# Reshaping a nanobody against a RadC-like JAB domain protein

The starting design is a nanobody modelled against a RadC-like JAB domain-containing protein from Rathayibacter, with CDR2 and CDR3 making most of the contact.

Target, possibly one domain of the protein: MTTERHHPLDPPESDTMTTLDHAAPAPHLDTPLLNAPLLNDRELRERVSSLIGPAYRRALWPIFLDRDGVQLPILYPVDGLPVHPDEEKTERIVAILAKAVAHQDVGSIAFALERPGRAFLGATDRVLARHLAAACHRRAIPLRALLLVHDEGVRVVAATEYAAATT

Starting nanobody: QVKLQESGGGLVQPGESLTLSCAVSVRTGRPLIMGWYRQAPGKQREMVASIVSGVITSYLDSVKGRFTVSRDNTKNTVKLQMNSLKPEDTAIYYCNAERLDFGGYYDYWGQGTQVTVSS

Modelled complex:
């Protein structure tokens, strides 16, 4: 009988990804501190700055907000922010994130794009931002905001900065 | 990589309790989701409990109120507390971890531990 099809010590892992793992402890998400709604871009930027800080790696951070604007206590970096974004990969990432919180009362999602560099969106940043916005739209998930986490801090990104320019 | 090592299975009487533990070894990138699945003879494997980012839990309806998934204070162990056990809870219980990055989606499984609830 072949009932054991698993190799718990042999993960099915791609070796194309490289991360620098700086083992600083993740911030604690105390429920009372998170009970305050994030009602505007300033509060959202300040929360992201407090939790993530200035950039030191390449990661995408989903921020899930309930219908009142209160952050769910999830702090999970999706590592390996690409230099060549792929729309199908981005769609799968958003789908997996949505599935992970399917039983929660999520009202909207924000994304923090963390990468070293200046406060300017480069071409790669804009393509990824467009792919994320499109994925949210296709899934009927309100996109609350995009934020850039860069060398010197955090800023909110306006949709006009990444929208396709011409018709 | 993620490595999973399960413990805590055994034989118990109906109404008794059992705690399963899953030791989690992480070298890079931590899991997004951890959980417990079970498979009874002749049945499909089913999700019993999950924990997202170590804090947000979900349960199979038939175990709600009886089972509790939690992360240990060390964050190296995920536990399943099983109270008020019934014969229908008899199964092999598997620890599962799911990790997500831009390289892909990764799914890791323990070897399983037998839980038997006799009548």
């Amino acid at each position: 009988m072949t009932t054991e099809r698993h190799h718990p010590l042999d993960p099915p892992e791609s070796d194309t990804m490289t991360t620098l793992d700086h083992a600083a402890p993740a911030p604690h998400l105390d429920t009372p501190l998170l009970n305050a709604p994030l009602l505007n871009d300033r509060e959202l930027r300040e929360r992201v700055s407090s939790l993530i800080g200035p950039a030191y790696r390449r990661a995408l951070w989903p921020i899930f907000l309930d219908r009142d604007g209160v952050q769910l206590p999830i702090l999970y970096p999706v590592d390996g922010l690409p230099v060549h974004p792929d729309e199908e990969k981005t769609e799968r990432i958003v789908a997996i994130l949505a599935k992970a919180v399917a039983h929660q009362d999520v009202g909207s999602i924000a994304f923090a794009l963390e990468r070293p560099g200046r406060a300017f969106l480069g071409a790669t940043d804009r393509v990824l931002a467009r792919h994320l916005a499109a994925a949210c739209h296709r899934r009927a998930i309100p996109l609350r905001a995009l934020l850039l986490v860069h060398d010197e801090g955090v800023r909110v990104v306006a949709a006009t900065e990444y929208a396709a320019a011409t018709t | 990589q993620v490595k999973l090592q399960e413990s805590g299975g055994g034989l118990v009487q109906p109404g008794e309790s059992l705690t399963l533990s899953c030791a989690v070894s992480v070298r890079t990138g931590r899991p997004l989701i951890m959980g417990w699945y079970r498979q009874a003879p002749g049945k499909q494997r089913e999700m019993v409990a999950s924990i997202v980012s170590g804090v947000i839990t979900s349960y199979l309806d038939s175990v709600k109120g009886r089972f509790t998934v939690s992360r240990d204070n060390t964050k190296n162990t995920v536990k399943l507390q099983m109270n008020s056990l019934k014969p229908e809870d008899t199964a092999i219980y598997y620890c599962n971890a799911e990790r997500l990055d831009f390289g892909g989606y990764y799914d890791y499984w323990g070897q399983g531990t037998q839980v038997t609830v006799s009548s």

Numbering is sequential along each chain, and residues are the nanobody's unless labelled as target. CDR2 lies along target P73 to L75, CDR1 meets target Y76 and A100, and CDR3 sets L100 and F102 against a hydrophobic patch around target V78 and I93. All structures and binding effects are computed estimates, untested by experiment.

Each candidate applies a few swaps to the working design, the best one so far.

## Candidate 1: T28N/L100Y/F102M

Q: T28 grazes target T19 and D21, while L100 and F102 share the hydrophobic patch. What does T28N/L100Y/F102M do?

A: This candidate is predicted to bind much more weakly. No reliable pose emerges, so disruption of the patch is only a guess.

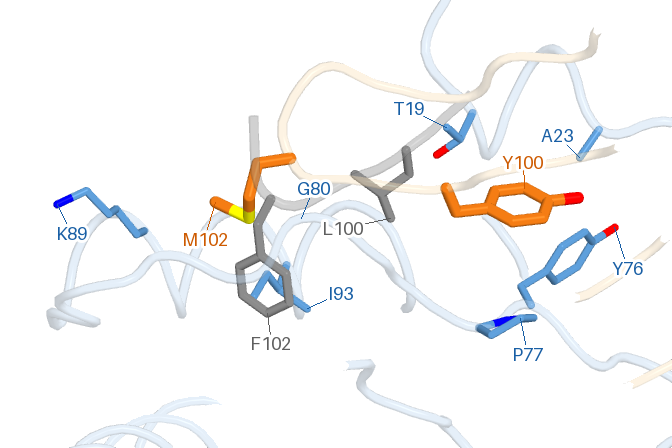
F102M and L100Y with target Y76, G80 and I93; old side chains are gray, new ones orange and target residues blue. Only one of the repeated predictions is pictured each time, with dashes for its possible hydrogen bonds; some don't hold up in repeat predictions, and the text doesn't count them.

## Candidate 2: I56T/T57A/R99G

Q: I56 rests on target P73, I74 and Q104, whereas T57 and R99 make little contact. How does I56T/T57A/R99G fare?

A: It is predicted to bind more weakly, in a different pose. T56 makes a backbone hydrogen bond to target Q104 but loses isoleucine's packing, which may contribute.

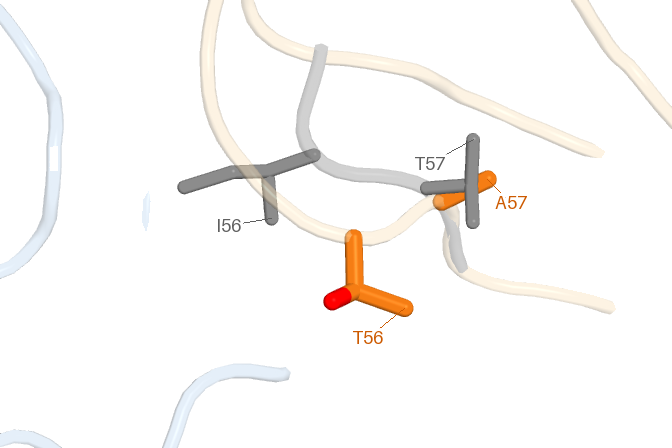
I56T and T57A, with the old binder overlaid on the new pose.

## Candidate 3: I56Y/Y105G/D107N

Q: I56 sits by target P73, Y105 covers target I96, and D107 has no steady partner. What follows from I56Y/Y105G/D107N?

A: Weaker binding is predicted. The pose shifts: Y56 reaches target L29, L51 and L75, and G105 makes a backbone hydrogen bond to target T18. Uncovering target I96 is one possible cost.

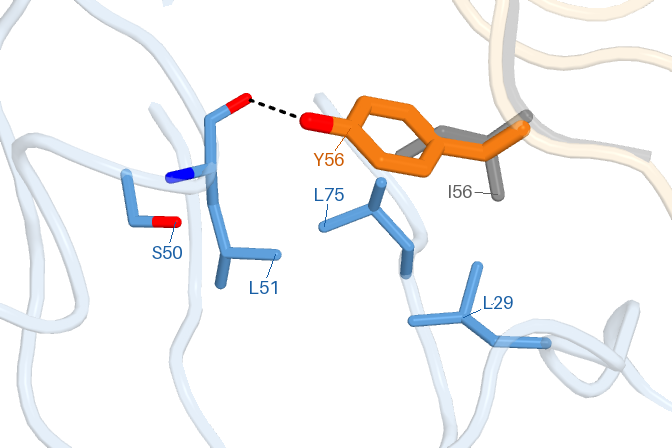
I56Y with target L29, L51 and L75, the old binder overlaid on the new pose.

## Candidate 4: S53V/D101E/F102W

Q: S53 hydrogen-bonds to the backbone of target L75, D101 touches target M17 and D79, and F102 occupies the patch. What about S53V/D101E/F102W?

A: The result is predicted to bind far more weakly. In a shifted pose W102 reaches target T90 and L128, but V53 moves to target W61 and E101 makes only glancing contact. Valine lacks serine's hydroxyl, so CDR2 may lose an anchor.

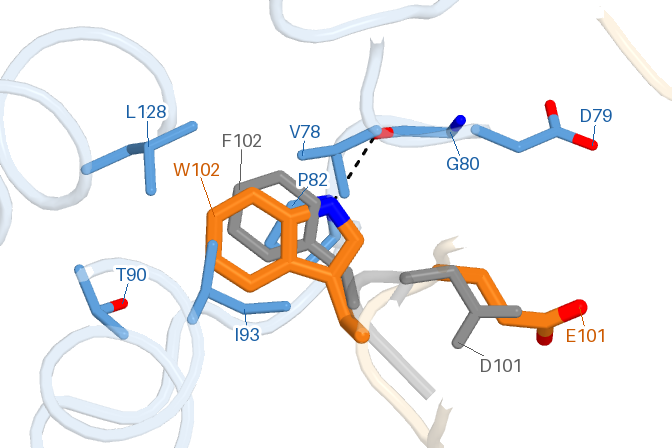
F102W and D101E with target D79, T90 and L128.

## Candidate 5: I33S/S58F/F102Y

Q: I33 leans on target A100, S58 brushes target H103, and F102 meets target L60 and P82. Does I33S/S58F/F102Y change binding?

A: Yes, it is predicted to bind more weakly. The pose shifts, F58 meets target H103, and Y102 hydrogen-bonds to target T90. S33 loses target A100, perhaps outweighing both gains.

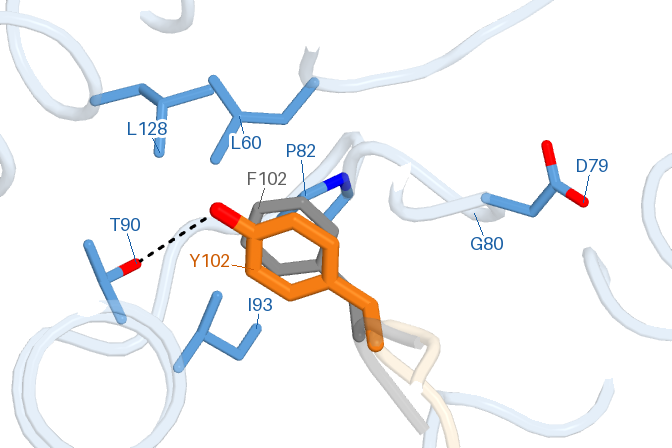
F102Y with target L60, P82 and T90.

## Candidate 6: L32I/D101Y

Q: L32 lies against target Y76, and D101 against target M17 and D79. What comes of L32I/D101Y?

A: The prediction is much weaker binding, with no trustworthy pose to explain it. The starting sequence remains the working design.

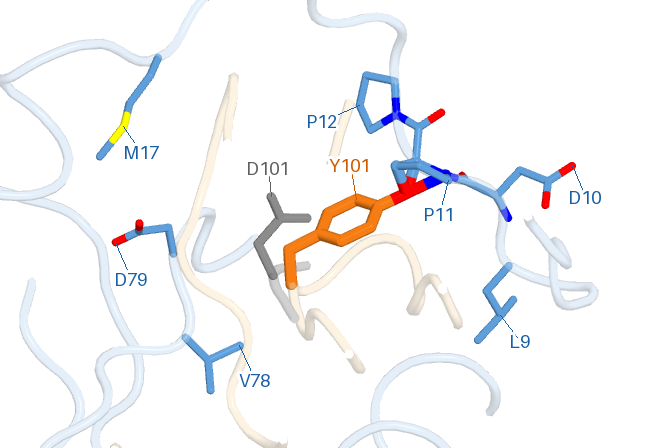
D101Y with target M17, V78 and D79.

## Candidate 7: G29S/R30D/F102W

Q: G29 skims target D21 and D79, R30 has a backbone hydrogen bond to target Y76, and F102 sits in the patch. How does G29S/R30D/F102W compare?

A: It is predicted to bind more tightly and becomes the working design. With a shift in pose, W102 adds contacts including target K89, T90 and L128, and hydrogen-bonds to the backbone of target V78. S29 and D30 hardly touch the target. Tryptophan's broad ring and NH plausibly help, but the swap is not isolated and does not rescue candidate 4.

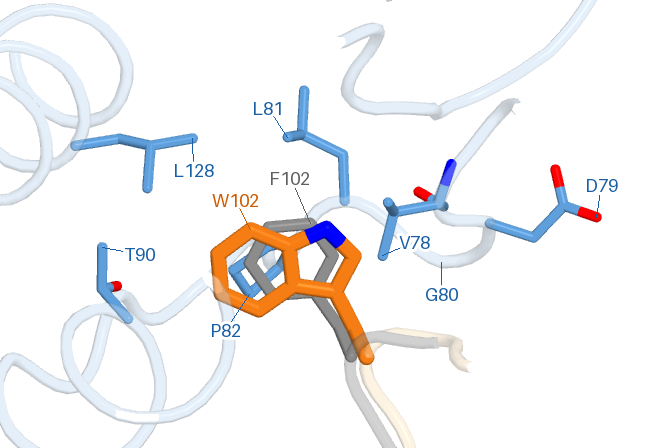
F102W with target V78, T90 and L128.

## Candidate 8: D30N/I56P/W102F

Q: D30 grazes target Y76, I56 covers target L72 to I74 and Q104, and W102 spans the patch. Where does D30N/I56P/W102F land?

A: Predicted binding is about the same, so the working design stays. F102 and P56 touch less, while V52, V55 and T57 gain contacts that may compensate. Phenylalanine evidently remains workable at 102.

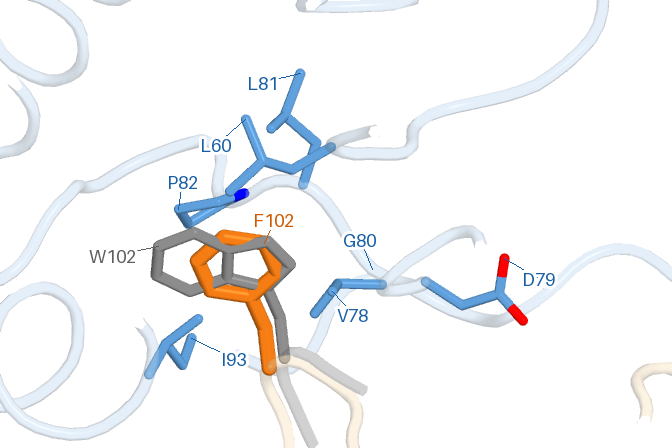
W102F with target L60, V78 and I93, the old binder overlaid on the new pose.

## Candidate 9: S29G/D30E/W102T

Q: S29 and D30 brush target D79 and Y76, while W102 extends to target L128. What happens with S29G/D30E/W102T?

A: This version is predicted to bind more weakly. In a shifted pose, T102 hydrogen-bonds to the backbones of target D79 and G80 but loses contacts including target L60, V78 and L128. Threonine is probably too small for this surface.

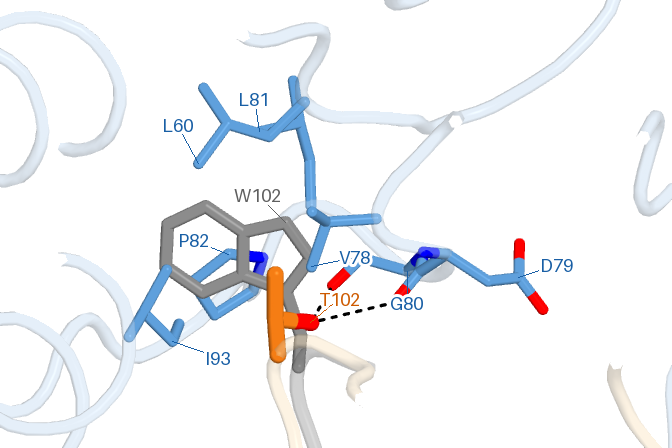
W102T with target L60, D79 and G80, the old binder overlaid on the new pose.

## Candidate 10: V55G/S58N

Q: V55 presses on target P73, and S58 skims target H103 and Q104. What does V55G/S58N do?

A: Tighter binding is predicted, and both swaps join the working design. G55 and S53 gain backbone-to-backbone hydrogen bonds with target P73 and L75 respectively, while N58 settles against target H103. Glycine's flexibility may let the two backbones pair.

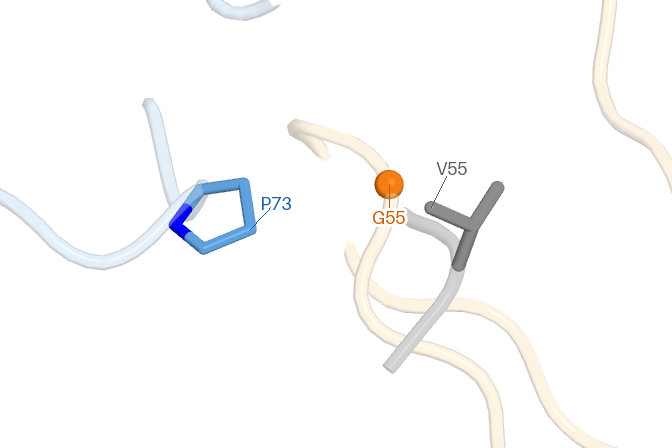
V55G with target P73.

## Candidate 11: L100V/W102L/Y105Q

Q: L100 touches target V78, I93, I96 and L97, W102 covers the adjoining surface, and Y105 meets target H7 and I96. How does L100V/W102L/Y105Q fare?

A: It is predicted to bind much more weakly. V100 loses target L97, L102 retains only target G80, and the shifted pose lacks both new CDR2 backbone bonds. Hydrophobic character seems insufficient here without the size and shape to match.

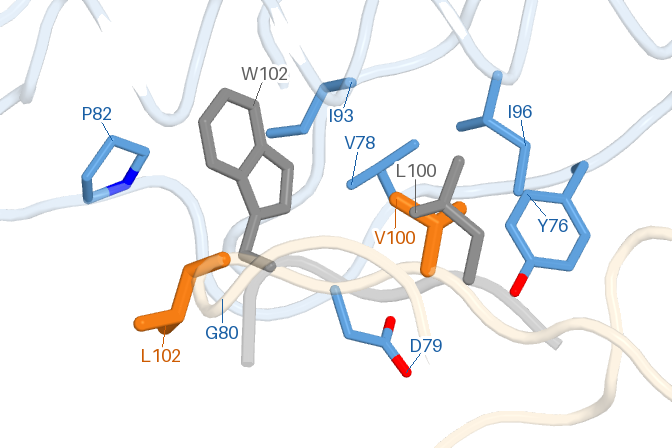
W102L and L100V with target V78, G80 and I93.

## Candidate 12: P31L/I56L/G103S

Q: P31 and G103 only graze the target, while I56 contacts target P73, I74, V101 and Q104. What follows from P31L/I56L/G103S?

A: The candidate is predicted to bind more tightly, and all three swaps carry forward. As the pose shifts, L56 gives up target I74 but pairs its backbone with target P73. L31 and S103 stay peripheral. Leucine branches farther from the backbone than isoleucine, which may ease pairing, though its contribution is not isolated.

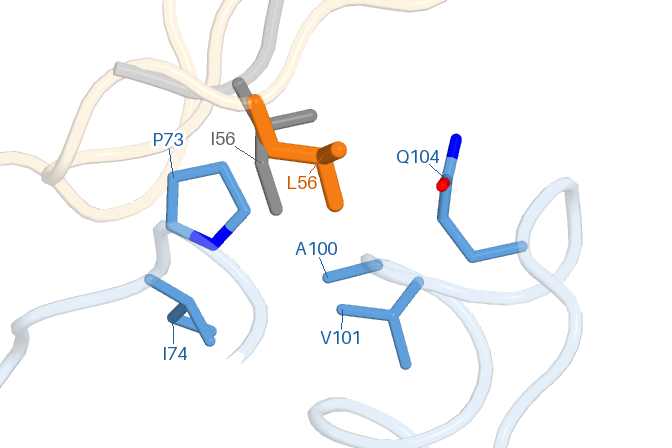
I56L with target P73, V101 and Q104.

## Candidate 13: R27Q/G55F/D101N

Q: R27 brushes target D21 and H22, G55 pairs with target P73, and D101 touches target D79. What about R27Q/G55F/D101N?

A: Binding is predicted to weaken. N101 keeps its contact and F55 rests on target P73, but positions 55 and 56 both lose their backbone bonds to that proline. This fits the idea that pairing favors glycine at 55.

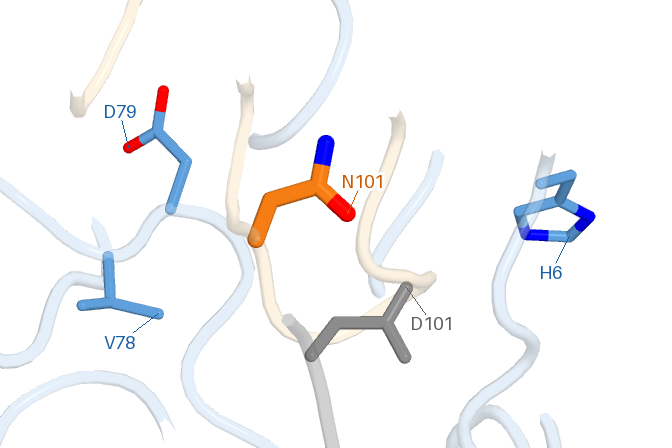
D101N with target H6, V78 and D79.

## Candidate 14: R27Y/L31Y/N58D

Q: R27 skims target D21 and H22, L31 grazes target Y76, and N58 lies against target H103. How does R27Y/L31Y/N58D compare?

A: It is predicted to bind more weakly. Neither tyrosine gains a firm contact, and D58 keeps target H103. In the shifted pose L56 loses target V101 and Y106 loses target H6, but the contacts do not reveal which swap is responsible.

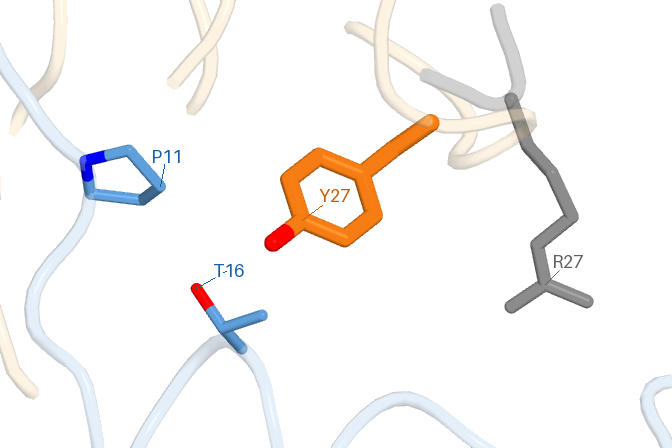
R27Y with target P11 and T16, the old binder overlaid on the new pose.

## Candidate 15: S53T/G55V/L56V

Q: S53 hydrogen-bonds to target L75, and G55 and L56 to target P73. What comes of S53T/G55V/L56V?

A: This combination is predicted to bind far more weakly. All three residues still touch the target, but those hydrogen bonds vanish. Each new side chain branches next to the backbone, which may hinder pairing.

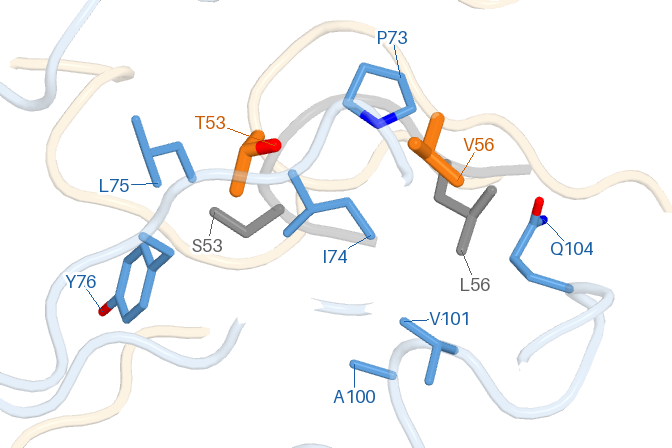
L56V and S53T with target P73, I74 and L75.

## The final design

Candidate 12 is the best overall. It carries G29S/R30D/P31L/V55G/I56L/S58N/F102W/G103S and is predicted to bind much more tightly than the start, with a confidently modelled interface.

Final nanobody: QVKLQESGGGLVQPGESLTLSCAVSVRTSDLLIMGWYRQAPGKQREMVASIVSGGLTNYLDSVKGRFTVSRDNTKNTVKLQMNSLKPEDTAIYYCNAERLDWSGYYDYWGQGTQVTVSS

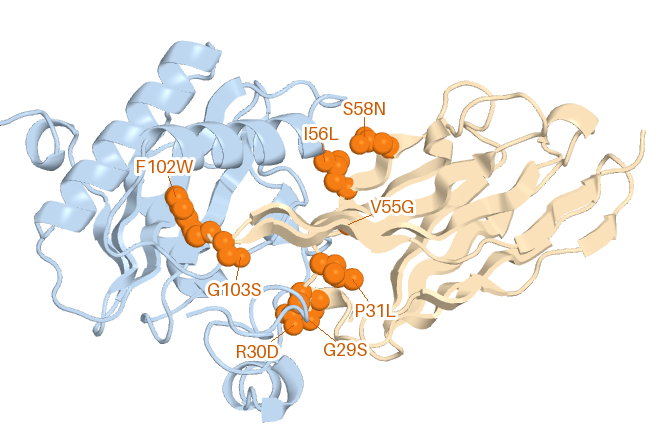
The final complex, with the target pale blue, the binder pale orange and side chains that differ from the start as orange spheres.

## What this target wants

The predictions favor two anchors, although swaps made in groups leave individual credit uncertain. In CDR3, they favor leucine at 100 and a large aromatic at 102 over the hydrophobic patch. Tryptophan reaches farthest, and phenylalanine is workable. Nearby, Y105 covers target I96, while hydrophobic L32 and I33 of CDR1 meet target Y76 and A100.

In CDR2, they favor backbone pairing with target P73 and L75, through serine at 53, glycine at 55 and leucine at 56, with N58 beside target H103. The models argue against shrinking the CDR3 anchor to small or nonaromatic residues at 102, placing valine or threonine at 53, or adding bulk at 55.